The target was a bacterial acetyltransferase: MSEPTITDVPEQHRYEISVDGVRAGLAAYHDSGDQRDFHHTEIDKAFGGQGLASKLIAYALADTKAAGKQIVPSCSFVEAYVAKHPEYAAQ

The starting design was an antibody Fv: VH: EVQLVESGGGLVKPGGSLKLSCAASGFTISEAHMSWVRQSPEKRLEWVATIFRVASFKYYPDSVKGRFTISRDNAKNTLYLQMSSLRSDDTAIYYCTRSRTIGEKKAYWGQGTILTVSS VL: DIVVTQSPKFMSTSAGDRVSITCKARQDEYPVYNWYQQKPGQSPKLLIYRAKTRHTGVPDRFTGSGSGTDFTLTISSVQSEDVADYFCQQHYGSEYTFGAGTKLELK

The two are predicted to dock like this:
């Protein structure tokens, strides 16, 4: 089983997660000033049930924080994720 | 039936402080995104604060950032806006609003409470 | 800051007329526009959300249209109860920006 690969694709305004070279999902964002608004998260059904959405969001939020941007958890998956991970509660 | 009732408005001098309240009924306040929106005497609407269902996610425009703090008390089902360093251009009707998701729609508005900041 | 430009500022029309109010945003990355009606002495009331969807109980003479940066509220046959101020609103990031408003009156 290959480790998923997660990359920021700034020209597409999203993070992408891939497994064995196949894109399995994405986390779409919009930047505004010092904020990054995560407004949509999806994982292809063929890759469901493997914890990929949590891995994708974990990477995306850590990358956003490291870049000094504030997180806006507009999509329901990201909001649920930050509710369970208090390290993001304080921003 | 969803109901939002604001209170705590009044007359304050520049530099003063005031805390607004919004009592919510017909829903659990911690299960919604709650906001304050103000309307100037010239009828201009301006968003001034939002608190998410996860209470540590709070957002403000630059015009009030550092001076206003949104909060809630889940036990009392009440939303608050703590305001400090008030200026004459903070004079407005302050509305409490509820939405299901950030940025989409504000279907529920209170009646408003009036803040006047004047020498 | 997002600047939402709403026009016209003022509109005087006859009952039964078709009228349009437009909003233009600086950015076209957010397709979400809402429209609100505010009658004298009342709070704003949601009419249209997500640019085109009527809120519950809104008459079908109110229609939202447009995409990108240009959005329109159309009232196909103005009634006397439609005398009000109208506001568009755009969401961008954590921010909400309202248009300056349009006052609709009957002749």
């Amino acid at each position: 089983m290959s480790e998923p690969t997660i990359t920021d694709v700034p020209e597409q305004h999203r993070y992408e997660i891939s497994v064995d070279g196949v894109r399995a999902g994405l986390a779409a964002y919009h930047d505004s000033g010092d904020q990054r608004d995560f407004h949509h998260t999806e994982i292809d059904k063929a890759f469901g049930g493997q914890g990929l959405a949590s891995k994708l969001i974990a990477y995306a939020l850590a990358d956003t924080k490291a870049a000094g941007k504030q997180i806006v958890p507009s999509c329901s998956f990201v909001e649920a994720y930050v509710a369970k991970h208090p390290e993001y509660a304080a921003q | 039936e969803v109901q939002l009732v604001e209170s705590g408005g009044g007359l304050v001098k520049p530099g003063g402080s005031l805390k607004l309240s919004c009592a919510a009924s017909g829903f659990t306040i911690s299960e919604a995104h709650m906001s304050w929106v103000r309307q100037s005497p010239e009828k201009r609407l301006e968003w001034v604060a939002t608190i998410f269902r996860v209470a540590s996610f709070k957002y403000y425009p630059d015009s009030v950032k550092g001076r206003f703090t949104i909060s809630r008390d889940n036990a009392k089902n009440t939303l608050y806006l703590q305001m400090s360093s008030l200026r004459s251009d903070d004079t407005a009707i302050y509305y409490c609003t509820r939405s299901r998701t950030i940025g989409e729609k504000k279907a529920y508005w209170g009646q408003g409470t009036i803040l006047t900041v004047s020498s | 800051d997002i600047v939402v430009t709403q026009s016209p500022k003022f509109m005087s029309t006859s009952a039964g007329d078709r009228v349009s109010i437009t909003c233009k945003a600086r950015q076209d990355e957010y397709p979400v526009y809402n429209w609100y009606q505010q009658k004298p002495g009342q709070s704003p009331k949601l009419l249209i959300y997500r640019a085109k969807t009527r809120h519950t109980g809104v008459p079908d003479r109110f229609t939202g249209s447009g995409s990108g940066t240009d959005f329109t509220l159309t009232i196909s046959s103005v009634q006397s109860e439609d005398v009000a101020d109208y506001f568009c609103q755009q969401h961008y990031g954590s921010e909400y920006t309202f248009g300056a408003g349009t006052k609709l009156e009957l002749k």

The site comprised strand residues of the target, including H30, D37, H39 and I71, a loop from P73 to C75, helical residues including E79, V82 and A83, and the tail around A89. Numbering is sequential along each chain, and binder residues are labelled heavy or light. None of these antibodies was made or assayed; all structures and outcomes were computed. The starting design had no reliable placement on the target.

Trial 1 put larger aromatics into CDR-H2 and CDR-L3 with heavy F52W and light S94F; the old residues' contacts were unknown. It scored below the start. Its placement was also uncertain, so contacts offered no explanation.

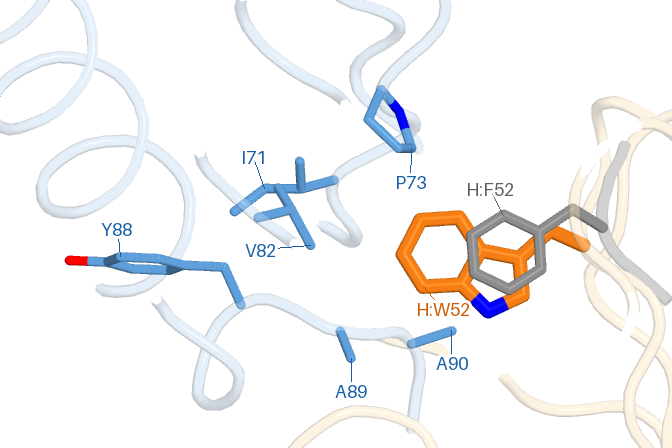
Heavy F52W with target I71, P73 and V82, the old side chain in gray, the new in orange and target residues in blue. The close-ups each come from a single predicted structure, whose polar contacts are dashed; the text follows the consensus of the predictions, so the two can differ.

Trial 2 combined heavy F52D and Y59F with light Y30F and G93V. It ranked about level with the start, which was kept. The binding mode remained undefined, and the mutations may have been neutral or offset one another.

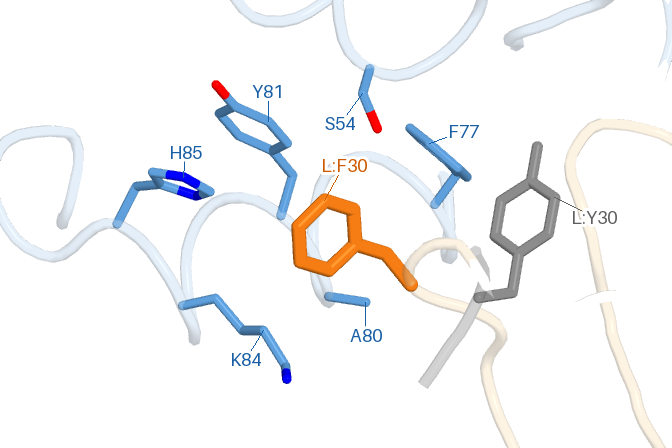
Light Y30F with target F77, A80 and Y81.

Trial 3 paired heavy F52W with light E29D, a shorter acid in CDR-L1. The calculation disfavored it and again found no dependable pose. Tryptophan was shared with trial 1, making it a suspect, but it was never tried alone.

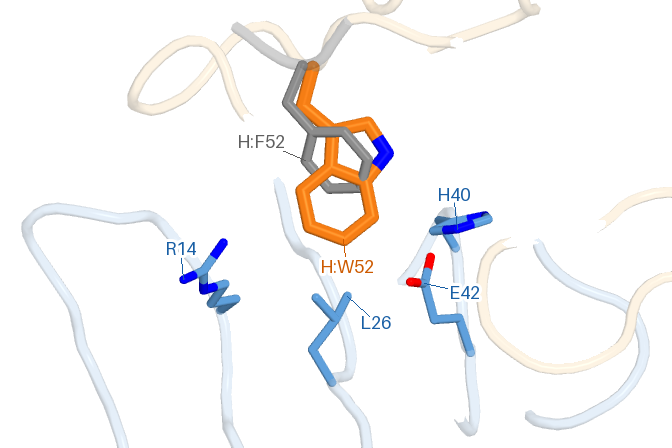
Heavy F52W with target R14, L26, H40 and E42.

Trial 4 made heavy H33R in CDR-H1 and heavy T101N in CDR-H3, where no contacts could yet be assigned. It was predicted to bind better and became the best design so far. A defined pose emerged, in which heavy R33 formed a salt bridge with target E79, hydrogen-bonded to the backbone of target P73 and S74, and lay against that serine. Heavy N101 made no lasting contact. Arginine was therefore the likelier contributor, since its guanidinium group can serve a carboxylate and backbone carbonyls at once, though the mutations were not separated.

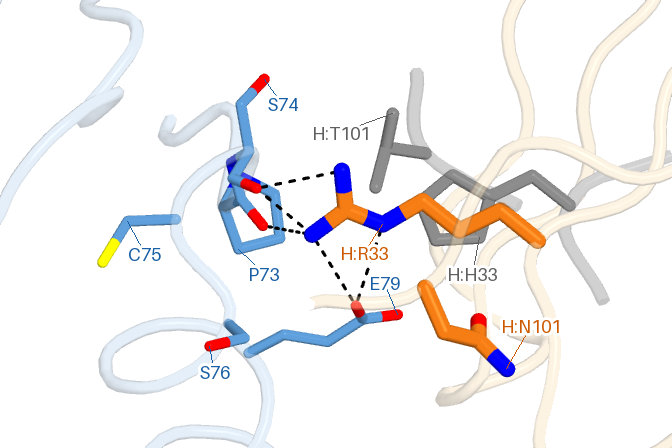
Heavy H33R and T101N with target P73, S74 and E79.

Trial 5 introduced heavy R53K, F57Y and I102L with light G93D. Heavy R53 had held target E79 through a salt bridge, packing and a hydrogen bond from its own backbone, while heavy F57 had rested on target P73, V82, Y88 and Q91. Heavy I102 had grazed target S76, and light G93 had grazed target D37 and V72. The variant scored far below the best design so far and lost its defined pose. An aspartate near target D37 may have been repelled, or lysine may have replaced arginine poorly.

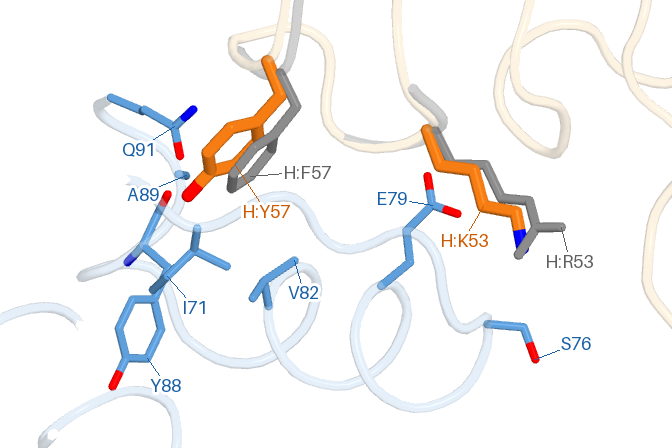
Heavy F57Y and R53K with target E79, V82 and Y88.

Trial 6 made heavy R53Q, removing a charge paired with target E79, and light K52S, at a CDR-L2 position without steady contact. The modelled interaction got much weaker, and the placement became unreliable. Losing the arginine seemed the more probable cause.

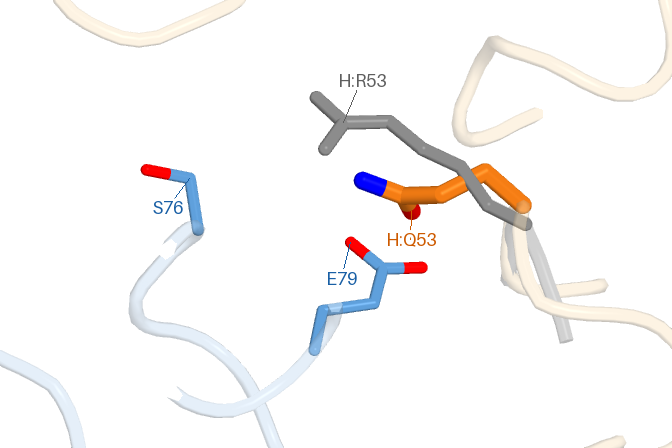
Heavy R53Q with target S76 and E79.

Trial 7 combined heavy F52P and S56Y with light Y30Q and P31E. Heavy F52 had covered target P73 and E79, and heavy S56 had hydrogen-bonded to the backbone of target A89. Light Y30 had leaned on target H30 and H39, whereas light P31 had no regular partner. This design ranked far lower, with no clear pose. Removing two aromatic rings plausibly cost packing, and proline may have distorted CDR-H2.

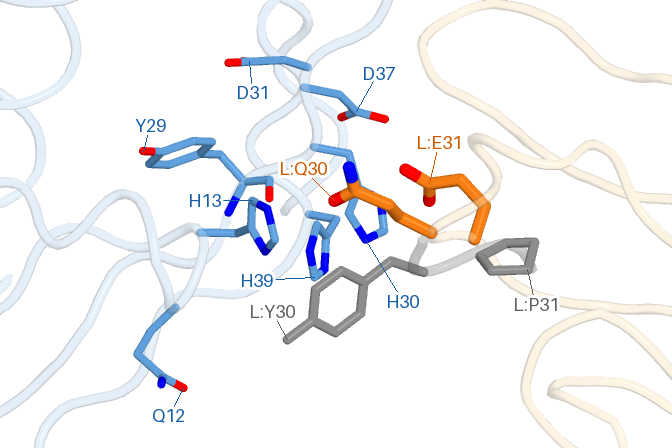
Light Y30Q and P31E with target H30, D31 and H39.

Trial 8 brought heavy R53H together with light E29S, Y30Q and G93L. In that order, the old residues had met the target at E79, at H13, at H30 and H39, and faintly at D37 and V72. The calculation strongly disfavored the set and could not place it with confidence. Histidine is shorter than arginine and mostly neutral, so it probably suited target E79 less well, but the other mutations could have contributed.

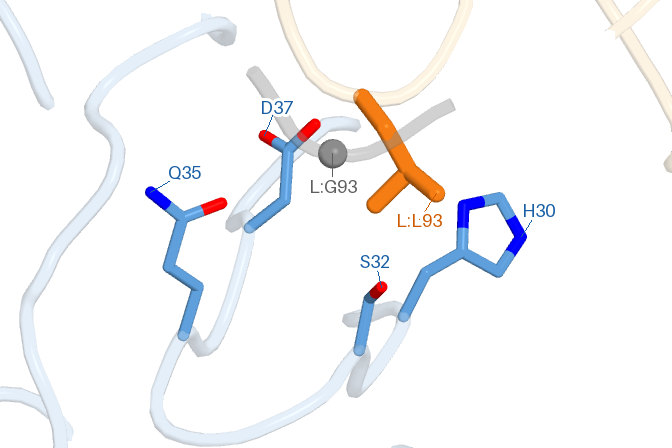
Light G93L with target H30, S32, Q35 and D37.

Trial 9 made heavy F52N, replacing the ring over target P73 and E79, and light G93F, replacing the glycine beside target D37 and V72. It was predicted to bind far worse, and its contacts could not be assigned. A small polar amide would cover proline poorly, and a rigid ring might have crowded CDR-L3.

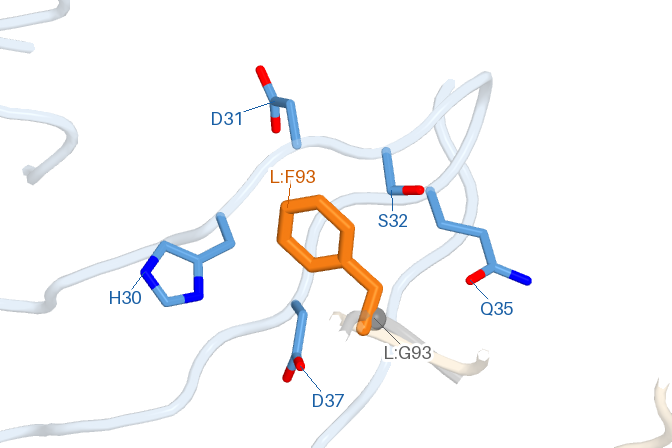
Light G93F with target H30, S32 and D37.

Trial 10 paired heavy R33K with heavy Y59W. The arginine had linked target E79 to the neighboring loop, and the tyrosine had hydrogen-bonded to the backbone of target I71 while touching target V72. The pair scored far below the best design so far, leaving no trustworthy pose. Lysine kept the charge but lacked arginine's broad array of donors, and tryptophan lacked the hydroxyl; either loss could have mattered.

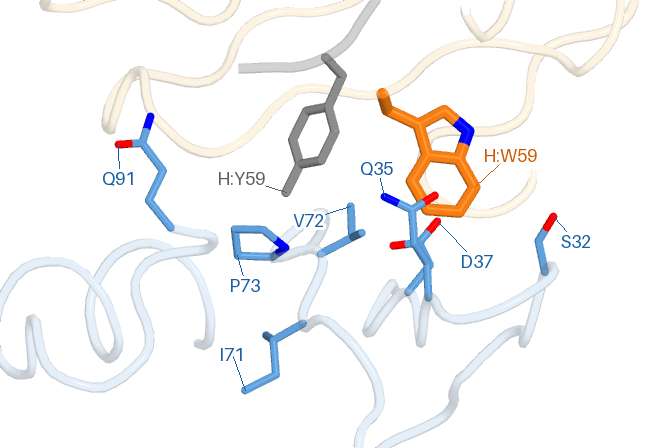
Heavy Y59W with target I71, V72 and P73.

Trial 11 made heavy R33S, at the residue engaging target P73, S74 and E79, and heavy I102H, at one that had brushed target S76. The modelled interaction became far weaker and the pose uncertain. Serine was presumably too short to span the loop and the glutamate, and it could form no salt bridge.

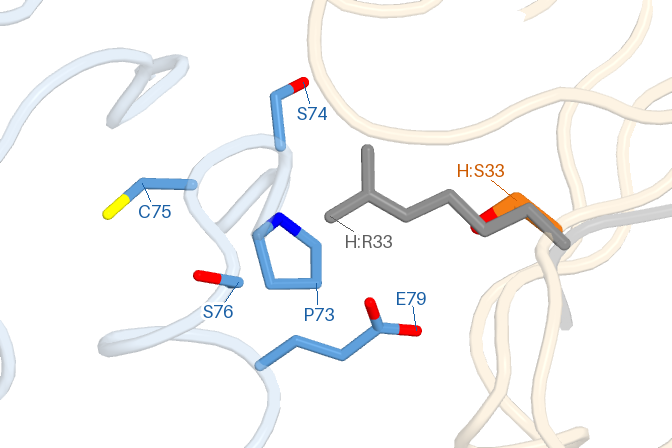
Heavy R33S with target P73, S74 and E79.

Trial 12 joined heavy R53Q to light E29I, replacing partners of target E79 and H13 respectively. It ranked lower and had no reliable placement. The drop was smaller than in trial 6, for reasons the contacts did not reveal, but both results fitted a preference for arginine at heavy 53.

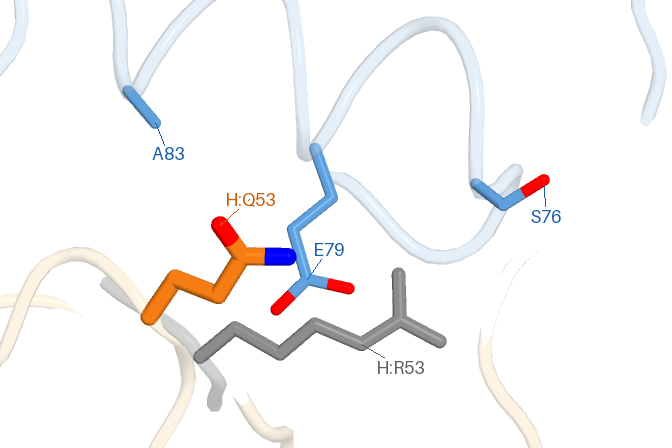
Heavy R53Q with target S76, E79 and A83.

Trial 13 combined heavy R33N and V54Y with light Y30R and Y92W. Heavy R33 had bridged the target's loop and E79, and heavy V54 had sat against target V82 and A83. Both light tyrosines had touched target H30, with light Y30 also reaching target H39. The variant was strongly disfavored, and no clear binding mode remained. Loss of the arginine's bonds, or crowding of the helix by a bulky tyrosine, could have been responsible.

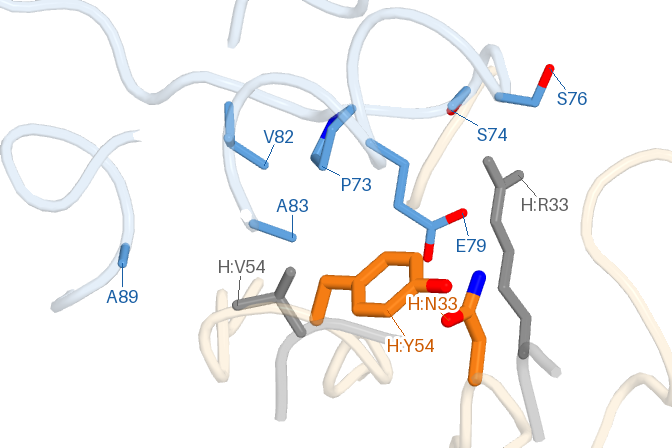
Heavy V54Y and R33N with target S74, E79, V82 and A83.

Trial 14 made heavy I102F and light G93K, where the old residues had only skimmed the target, the first at S76 and the second at D37 and V72. It scored far above the trial 4 design and became the best design so far. Light K93 lay along target H30 and S32 and hydrogen-bonded to that histidine through its own backbone, while heavy F102 had no steady contact. Elsewhere, light D28 gained a hydrogen bond to target H30, heavy F52 reached target S74, and heavy F57 reached target I71. Heavy R53 lost its salt bridge, which suggested that bond was dispensable, and light Y30 left target H30.

Lysine probably contributed more than phenylalanine, although neither was tried alone. A flexible, positive side chain may have suited the polar patch near target D37 better than the aspartate, leucine or phenylalanine tried there, even without a modelled salt bridge.

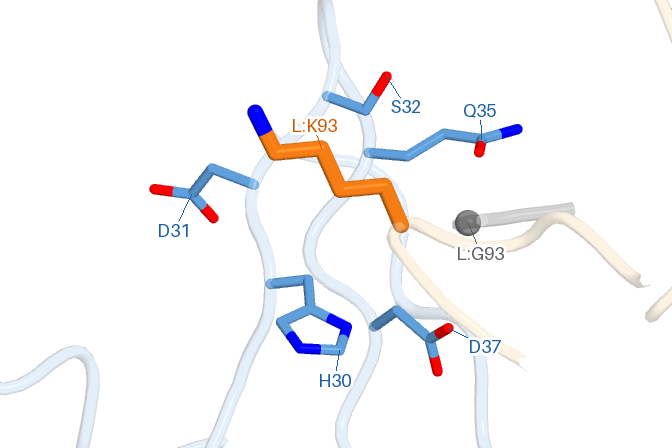
Light G93K with target H30, S32 and D37.

Trial 15 introduced heavy F52Y, S56V and F57Y with light S94T. Heavy F52 had covered target P73, S74 and E79, and heavy F57 had contacted target I71, P73, V82, Y88 and Q91. Heavy S56 had hydrogen-bonded to the backbone of target A89, and light S94 to target Q35 and D37. The modelled interaction got stronger, and all four mutations were carried forward.

Heavy Y57 now hydrogen-bonded to the backbone of target I71 and A90, and packed against those residues and target P73 and A89. Heavy Y52 kept the same partners, while heavy V56 and light T94 made only glancing contacts. Packing shifted elsewhere, with heavy F102 reaching target F77 and light K93 reaching target H39, and heavy Y59 lost its hydrogen bond. The new hydroxyl at heavy 57 offered the most plausible gain. Heavy F57Y had also appeared in trial 5, where its companions may have outweighed any benefit.

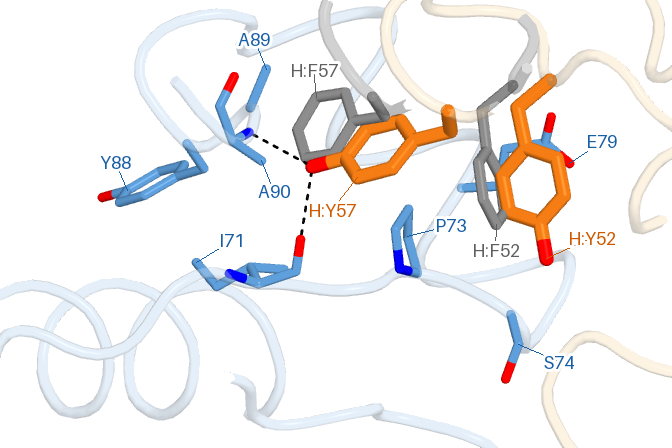
Heavy F57Y and F52Y with target I71, P73, E79 and A90.

Trial 16 combined heavy R53Q and S99E with light Y33L and K93G. Heavy R53 had contacted target E79 and A83, and light K93 had engaged target H30, D37 and H39; the other two had no persistent partners. The variant ranked far lower and could not be placed reliably. Stripping away the lysine and arginine side chains likely cost packing, and the more negative binder may have matched this acidic site poorly.

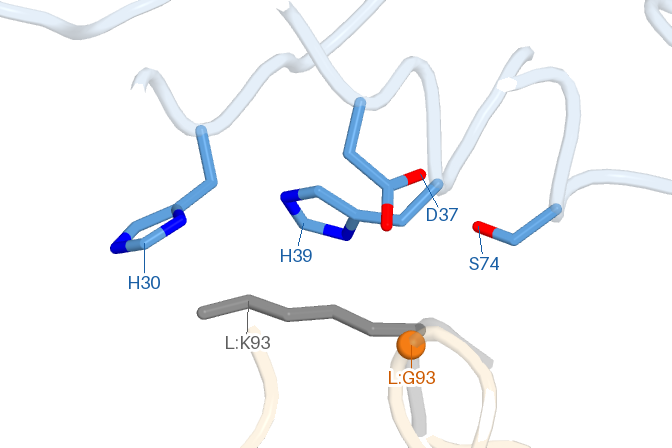
Light K93G with target H30, D37 and H39.

The best design overall came from trial 15 and was predicted to bind far better than the start, with a confidently modelled interface. It carried heavy H33R, F52Y, S56V, F57Y, T101N and I102F, plus light G93K and S94T.

Its sequence was: VH: EVQLVESGGGLVKPGGSLKLSCAASGFTISEARMSWVRQSPEKRLEWVATIYRVAVYKYYPDSVKGRFTISRDNAKNTLYLQMSSLRSDDTAIYYCTRSRNFGEKKAYWGQGTILTVSS VL: DIVVTQSPKFMSTSAGDRVSITCKARQDEYPVYNWYQQKPGQSPKLLIYRAKTRHTGVPDRFTGSGSGTDFTLTISSVQSEDVADYFCQQHYKTEYTFGAGTKLELK

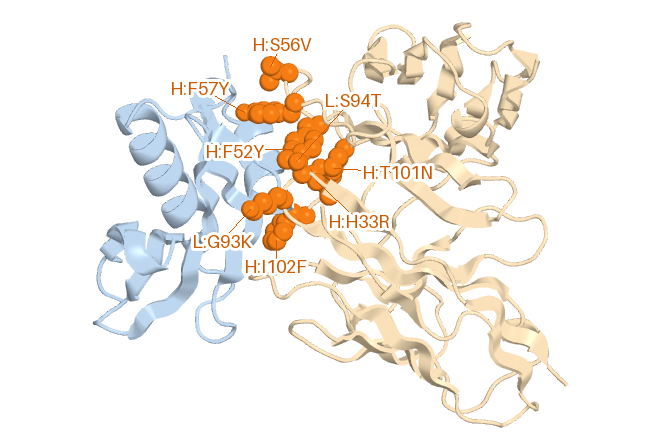
The final complex, with the target in pale blue, the binder in pale orange and side chains that differ from the start as orange spheres.

Against this target, the predictions favored arginine at heavy 33, joining target E79 to the backbone of target P73 and S74. They favored aromatic rings at heavy 52 and 57 around target P73, with tyrosine at heavy 57 adding bonds to the target's backbone. Arginine at heavy 53, a compact valine at heavy 54 and phenylalanine at heavy 102 covered the target's helix from S76 to A83. On the strands, the favored design placed lysine at light 93 against target H30, D37 and H39, and tyrosine at light 30 against target A28 and H40. Once a pose had formed, the calculation disfavored every variant that replaced either heavy-chain arginine, removed the ring at heavy 52 or light 30, or added an acid. Because all mutations came in groups, those cautions applied more firmly to the combinations than to any single residue.